Side-chain replacements in a minibinder for PTS sugar transporter subunit IIA

An exposed β-strand edge offers backbone hydrogen bonds to almost any strand that can lie alongside it. A selective partner must also fit the surrounding side chains, covering hydrophobic surface without cutting charged groups off from water. That was the problem at this site on PTS sugar transporter subunit IIA from Pediococcus pentosaceus, where leucines and aromatic rings lay close to lysines and glutamates. The structures and the effects on binding described here were all computed, not measured.

Target sequence, possibly one domain of the protein: MDTLSDGLEVLKRNGLTNKQIDAIKRREEAGNQLIIGELSVPHIQAEIAKPFKLFYLKLDKKVAVYTSKVAGILIVIVNGSSNEYTQLFSYLYDHLKDIDLKIINSKEDLLQVLL

Starting binder, 86 residues: MSFPSILIEIDPDEPPNTNDGIRTFILGAQISASAIEAEAEDEEAAEKRRRLIAFLEKEYARLRDRMTPRDRRLLEELIRRLKRRA

Structure prediction before any mutation:
Amino acid sequence: MDTLSDGLEVLKRNGLTNKQIDAIKRREEAGNQLIIGELSVPHIQAEIAKPFKLFYLKLDKKVAVYTSKVAGILIVIVNGSSNEYTQLFSYLYDHLKDIDLKIINSKEDLLQVLL
Amino acid sequence: MSFPSILIEIDPDEPPNTNDGIRTFILGAQISASAIEAEAEDEEAAEKRRRLIAFLEKEYARLRDRMTPRDRRLLEELIRRLKRRA
């Protein structure tokens, strides 16, 4: 949880609002965690102008997150009025469940994996 | 404590004026297509599909000269996929 909090503070400067940060923390504290491969996937539904936003945080070392070990955090904000919620998470699972996070070192690398 | 060593943001409404912006656009398009394809096959879904196809064709015409051959193929294949199921 400290690693997630540290990552969320970094993301505050990159377009995540305090309201969104608090919502993510509340969901994680309530035990609503998602793991895809080596990724912890904190997520919220929010009323945003966009269908979704993704924030990827690669970790220097694997860390324990609840009962799992992860090498990255993928924060997902999804428009709560969008039909894309289920398809987004199915898409992320299909593309990320087997990925070695060591190969992702740039936005280009991440997009290559997702495409 | 372990700090993130890399931070990447993907916003599908990012203007497609760079290679990464174009690829982000294609990612958003793929997710939108999957969402429409998962809907019941009725007239409302068919109209959404036609609108998405028209939008993607217009954007492809605008962006084509700035796209790599691989990105052109990805978007062309997505449009063909949507048309095949329309």

The binder's first strand paired with the target's strand at Leu54, Tyr56 and Lys58. Its first helix lay across the target's Gln87, Leu88, Tyr91, Leu111, Leu114 and Leu115, and the loop between strand and helix made salt bridges to the target's Lys50 and Lys107. Each round applied one or more replacements to the running best, initially the starting binder, and was compared with it.

Round 1. D20I was expected to reduce affinity sharply. The binder's Asp20, in the first helix, had rested against the target's Lys107 and Leu111. Isoleucine kept both neighbours and also reached the target's Glu108, so lost contact did not explain the result. A branched hydrocarbon may have been a poor substitute for a small polar group beside these charged residues. Asp20 stayed.

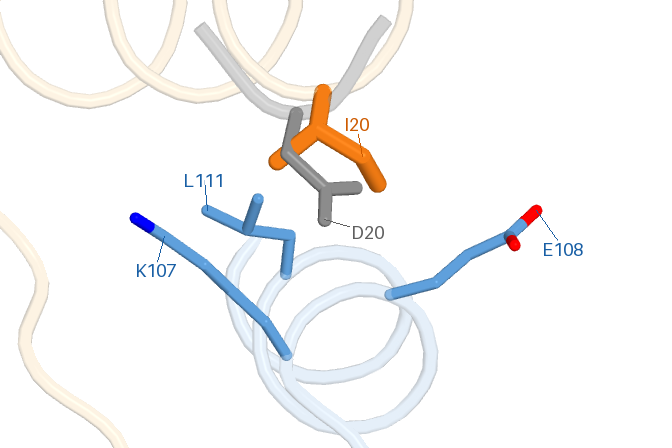
D20I beside the target's Lys107, Glu108 and Leu111, with the old side chain gray, the new one orange and target residues blue. Dashes in these pictures mark polar contacts in a single prediction; a bond that most other predictions lack is treated as absent in the text.

Round 2. P4G/I6V left predicted affinity about where it was. In the loop before the binder's strand, Gly4 gave up proline's contact with the target's Leu57 and formed a backbone hydrogen bond with Lys58, while the binder's Ser5 lost its own bonds to that residue. Within the strand, Val6 kept isoleucine's contacts with the target's Lys58 and Asn105 and added Tyr56. Gains and losses may have cancelled, and neither replacement was kept.

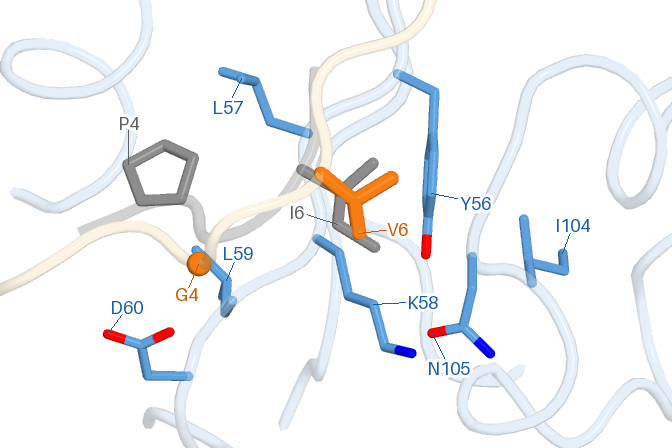
P4G/I6V with the target's Tyr56, Leu57, Lys58 and Asn105.

Round 3. With I10V, the modelled interaction got weaker. The binder's Ile10, in the strand, had made a backbone hydrogen bond with the target's Leu54 and nestled among Leu54, Leu110 and Leu111. Valine, one carbon shorter, preserved the bond but no longer reached Leu110. It probably left this hydrophobic pocket underfilled, and isoleucine was retained.

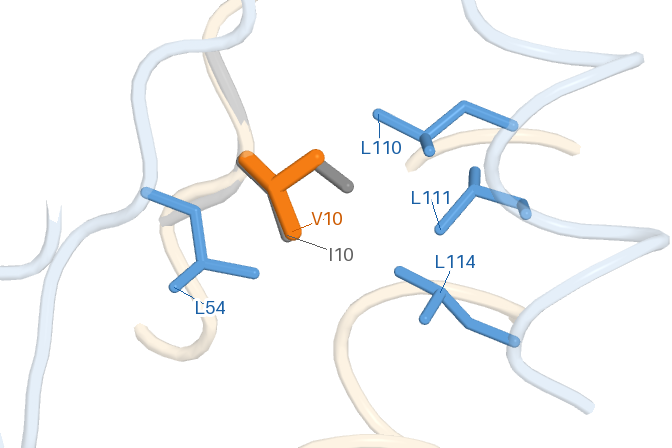
I10V among the target's Leu54, Leu110, Leu111 and Leu114.

Round 4. L7I was expected neither to help nor to hurt. The binder's Leu7, also in the strand, had touched the target's Leu11, Asn14 and Leu57. Isoleucine held on to Leu57 and traded the others for the target's Val10. This patch seemed to accept either branching pattern in a hydrophobic side chain of the same size. The running best was unchanged.

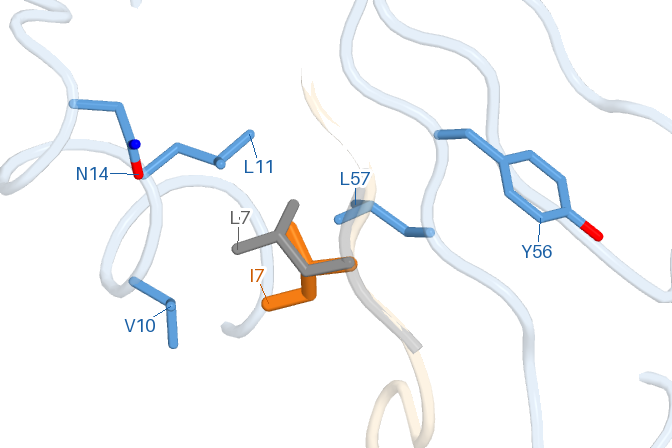
L7I near the target's Val10, Leu11, Asn14 and Leu57.

Round 5. Predicted affinity fell steeply with D20Y. Where the binder's aspartate had sat against the target's Lys107 and Leu111, the tyrosine variant could not be placed reliably, so its contacts could not be interpreted. Taken with round 1, the result suggested that this position tolerated bulky, largely nonpolar side chains poorly. The replacement was dropped.

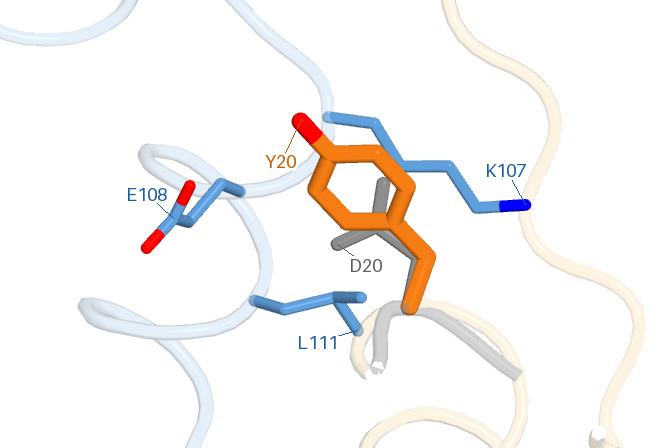
D20Y with the target's Lys107, Glu108 and Leu111.

Round 6. F3V/D20G was expected to hurt binding. Near the binder's N-terminus, Phe3 had leaned on the target's Asp6, whereas valine only brushed Lys58, Leu59 and Asp60. Glycine at binder position 20 lost the target's Lys107 and scarcely reached Leu111, and its flexibility could also have loosened the helix. Both replacements removed contact, so neither could be blamed alone. Both were discarded.

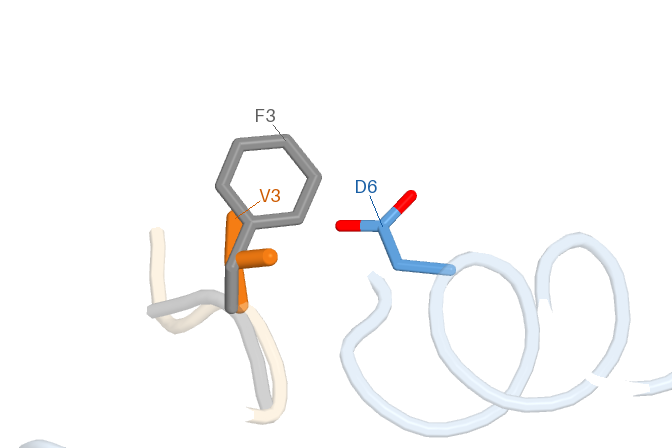
F3V and the target's Asp6.

Round 7. L27F was expected to enhance affinity. From the first helix, the binder's Leu27 had contacted the target's Tyr91 and Leu114. Phenylalanine kept these and extended to Phe52 and Leu54, spanning the space between the target's helices and its strand. The broad ring probably filled a hydrophobic, partly aromatic hollow that leucine had only partly occupied. This design became the running best.

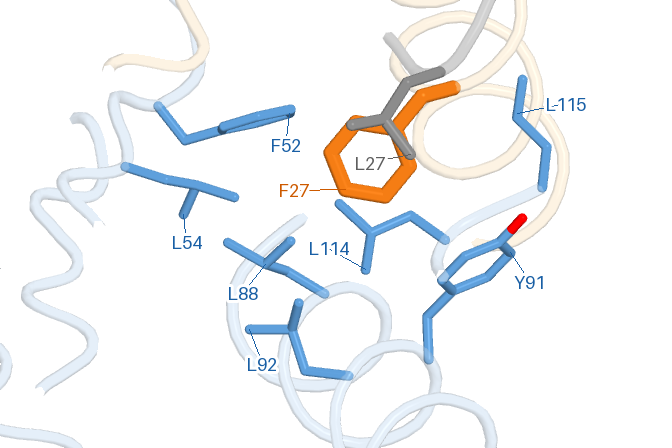
L27F among the target's Phe52, Leu54, Tyr91 and Leu114.

Round 8. I31L/R70N weakened the modelled interaction. A helical turn beyond the binder's Phe27, Leu31 kept isoleucine's contacts with the target's Phe52, Leu88 and Tyr91 but lost Glu84. The binder's Ser34 and Ala35 also came away from the target's Gln87 and Glu84, respectively. In the binder's third helix, Arg70 had grazed the target's Gln112 and Leu115, and asparagine grazed only Gln112. The first helix may have seated less well, but the two effects could not be separated. The pair was not kept.

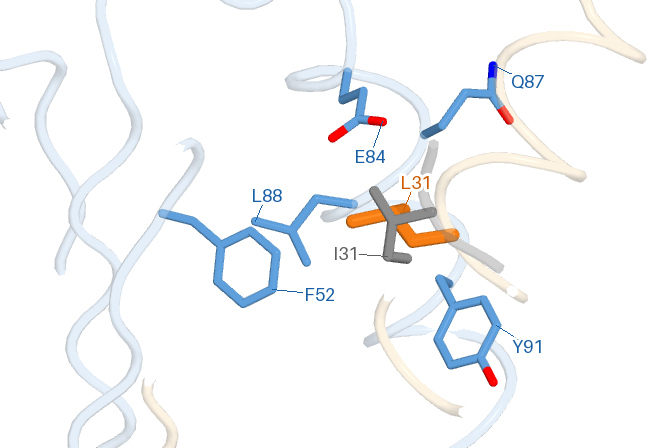
I31L with the target's Phe52, Glu84, Gln87, Leu88 and Tyr91.

Round 9. M1E/Q30V made little difference to predicted affinity. The binder's first residue hardly met the target's Asp60 and Lys61, whether methionine or glutamate. In the first helix, Val30 still lay against the target's Tyr91 but could not make the hydrogen bond that glutamine had made to it. That bond therefore appeared dispensable, at least in this combination. The running best stood.

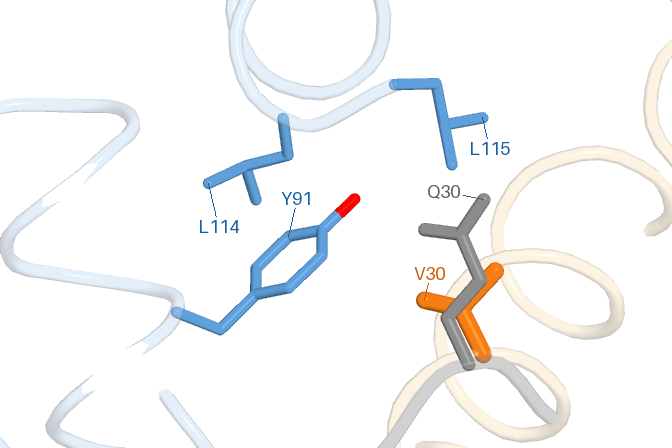
Q30V beside the target's Tyr91, Leu114 and Leu115.

Round 10. After I10L, the modelled interaction was about as strong as before. Like isoleucine, the binder's Leu10 bonded to the backbone of the target's Leu54 and touched Leu54, Lys107, Leu110 and Leu111, although the binder's nearby Pro12 slipped away from the target's Lys50 and Pro51. Leucine reached Leu110 where valine had not, suggesting that side-chain size mattered more here than the position of the branch. Ile10 remained.

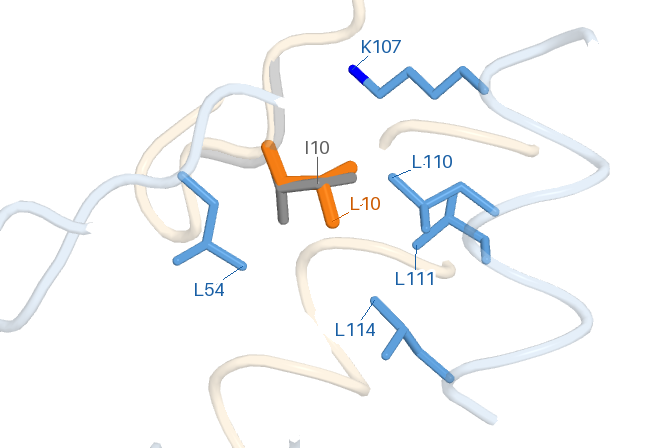
I10L among the target's Leu54, Lys107, Leu110 and Leu111.

Round 11. E14D/Q30A brought a large fall in predicted affinity. In the binder's loop, the shorter Asp14 preserved the salt bridge to the target's Lys107. Ala30 still touched the target's Tyr91 but lost the hydrogen bond, while the binder's Glu9 and Pro12 lost contact with the target's Lys53 and Lys50, respectively. Valine had forfeited the same bond without evident cost, so that loss alone was an unlikely cause. Strain in the loop or thinner coverage of Tyr91 was possible, but the contacts did not settle it. Neither replacement was carried forward.

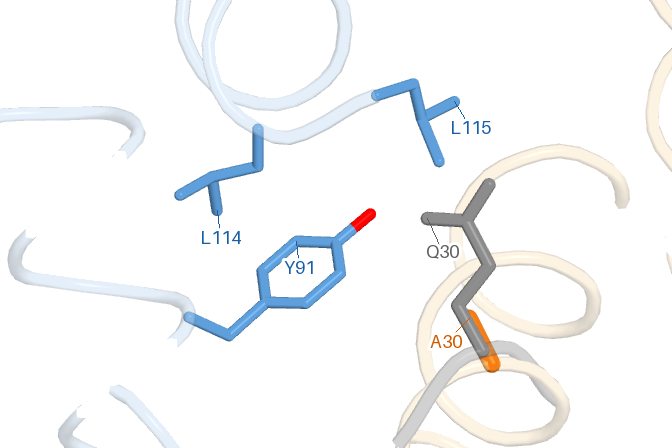
Q30A beside the target's Tyr91, Leu114 and Leu115.

Round 12. Predicted affinity rose with D20N/Q30K. The binder's Asn20, polar and close to aspartate in size, maintained contact with the target's Lys107 and Leu111. Lys30 lay along the target's Tyr91 and exchanged glutamine's hydrogen bond to that residue for one to the backbone of Leu115. Lysine's long chain could cover the ring while its amine reached the target's C-terminus, and asparagine may have eased repulsion from the target's Glu108. Neither was tested alone, so the credit belonged to the pair, which joined Phe27 in the running best.

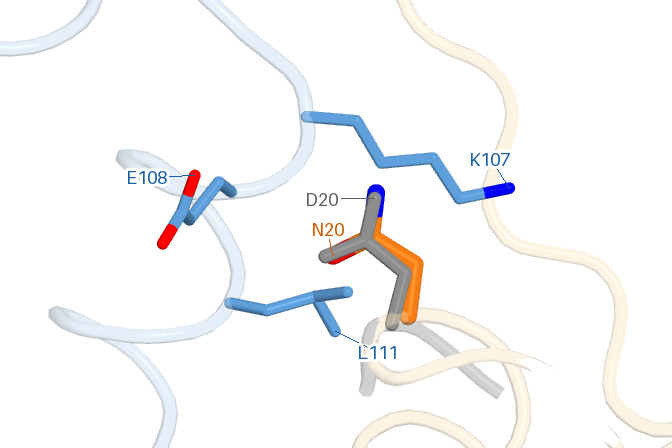
D20N beside the target's Lys107, Glu108 and Leu111.

Round 13. I26L was expected to reduce affinity. The binder's Ile26, in the first helix, had sat firmly against the target's Leu115, which leucine only skimmed. Leu74 in the binder's third helix lost Leu115 too, and a new hydrogen bond from the binder's Lys30 to the target's Tyr91 did not make up the difference. Moving the branch probably spoiled the fit around the target's terminal leucine. Ile26 was retained.

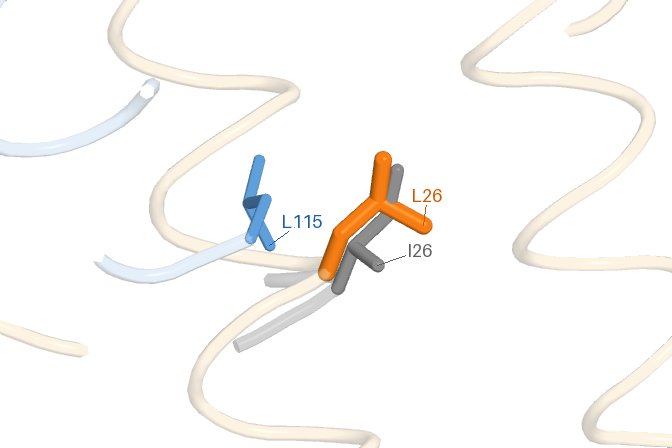
I26L next to the target's Leu115.

Round 14. P4A had no clear effect on the modelled interaction. The binder's Pro4 had touched the target's Val10 and Leu57, and alanine kept only Leu57. Meanwhile the binder's Phe3 settled against the target's Asp6, Gly7 and Leu59. As in round 2, this loop seemed able to rearrange and compensate when its proline was removed. The replacement was not adopted.

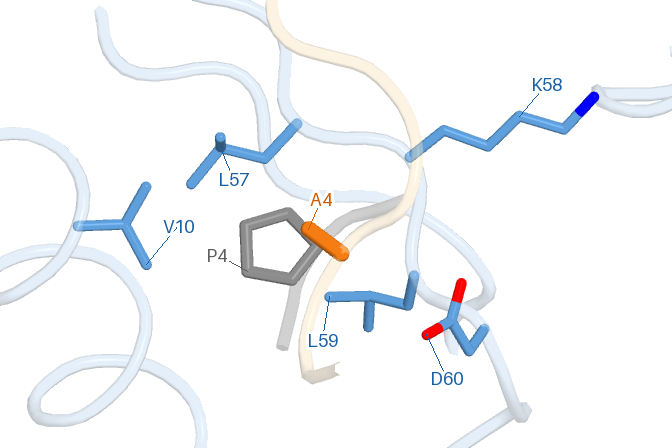
P4A near the target's Val10, Leu57, Lys58 and Leu59.

Round 15. F27L, which restored the starting residue, lowered predicted affinity. The binder's Leu27 touched the target's Phe52, Tyr91 and Leu114 and picked up Leu115, but fell short of Leu54. Leucine had also missed Leu54 in the starting binder, which supported the inference that the ring's reach to the target's strand was valuable, with or without Asn20 and Lys30. Phe27 stayed.

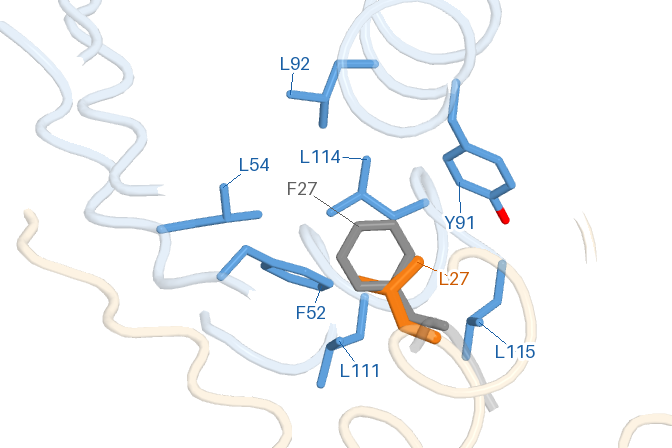
F27L among the target's Phe52, Leu54, Tyr91, Leu114 and Leu115.

Round 16. Predicted affinity held roughly steady with E39L. This binder position lay in the loop after the first helix, and both glutamate and leucine made only glancing contact with the target's Asn83. With so little surface to bury, a hydrophobic side chain presumably had nothing to gain. The running best kept Glu39.

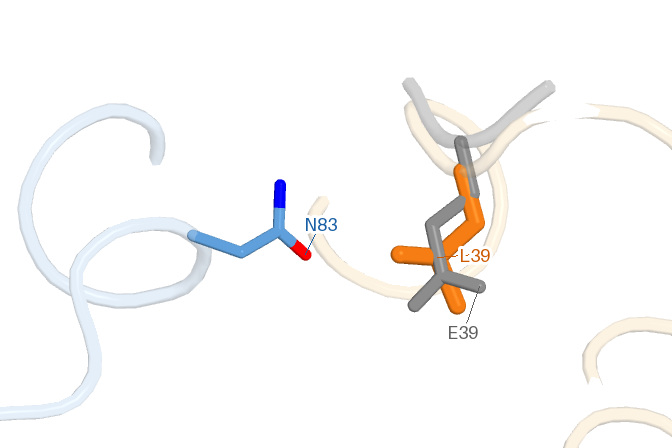
E39L near the target's Asn83.

Round 17. The modelled interaction got weaker with I26V. The binder's Val26 still met the target's Leu115, as isoleucine had, so the contacts alone did not account for the result. Valine shared isoleucine's β-branch but was smaller, whereas leucine had matched its size but not its shape. The two results together suggested that this position needed both features, and Ile26 remained.

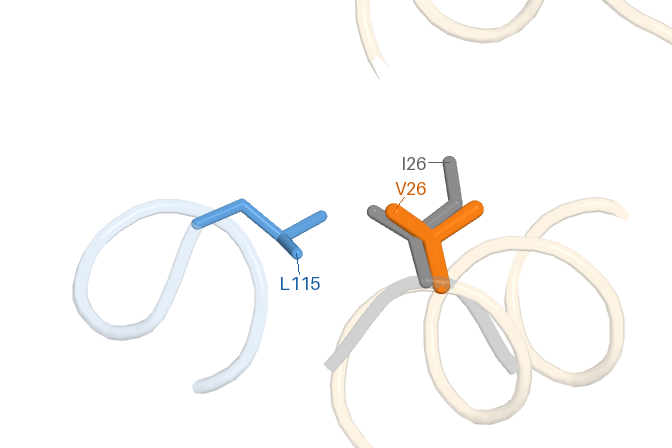
I26V next to the target's Leu115.

Round 18. E37D/F55E left the modelled interaction essentially unchanged. The binder's Glu37 and Phe55, in its first and second helices, had no lasting contact with the target, and nor did their replacements. Among a few shifts elsewhere, the binder's Asp11 moved its salt bridge from the target's Lys50 to Lys53, suggesting that either lysine could serve. The pair was not kept.

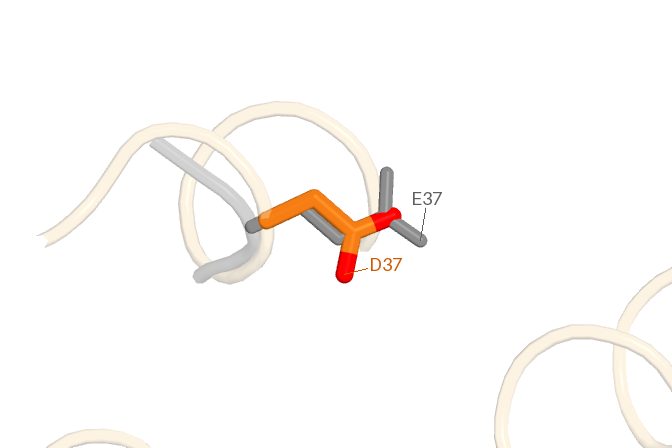
E37D, with no target residue close enough to be drawn.

The best design overall came from round 12. It carried D20N/L27F/Q30K, had a confidently modelled interface and was predicted to bind more strongly than the starting binder.

Final sequence: MSFPSILIEIDPDEPPNTNNGIRTFIFGAKISASAIEAEAEDEEAAEKRRRLIAFLEKEYARLRDRMTPRDRRLLEELIRRLKRRA

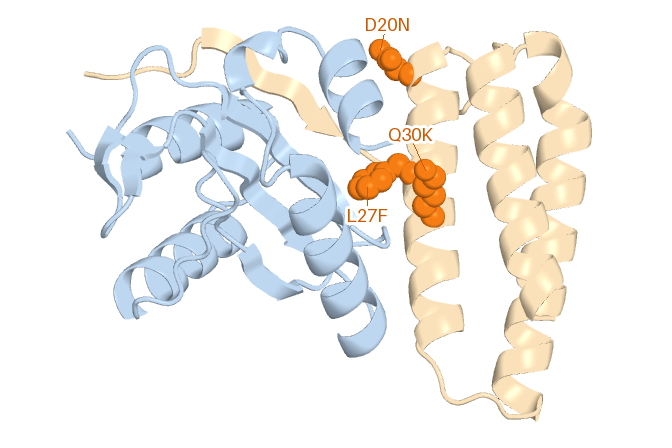
The whole final complex, with the target pale blue, the binder pale orange and side chains that differ from the start as orange spheres.

For this target, the predictions favored a paired strand backed by closely fitted hydrophobic side chains. The binder's Ser5, Ile6, Ile8 and Ile10 supplied backbone bonds to the target's Lys58, Tyr56 and Leu54. Binder position 10 needed isoleucine or leucine to reach the target's Leu110, and position 7 accepted either. In the helix, the predictions favored phenylalanine at position 27, between the target's Phe52, Leu54, Tyr91 and Leu114, and isoleucine at position 26 against Leu115. The binder's Ile31 and its Glu14, which bridged to the target's Lys107, seemed prudent to keep, though each was replaced only as part of a pair.

At the polar rim, the predictions favored a small polar residue at binder position 20, with asparagine there and lysine at position 30 the best combination tried. They argued against isoleucine or tyrosine at 20, valine at 10, leucine or valine at 26, leucine at 27, and the pairs F3V/D20G, I31L/R70N and E14D/Q30A. The replacements tried at binder positions 1, 4, 6, 37, 39 and 55 offered no predicted gain.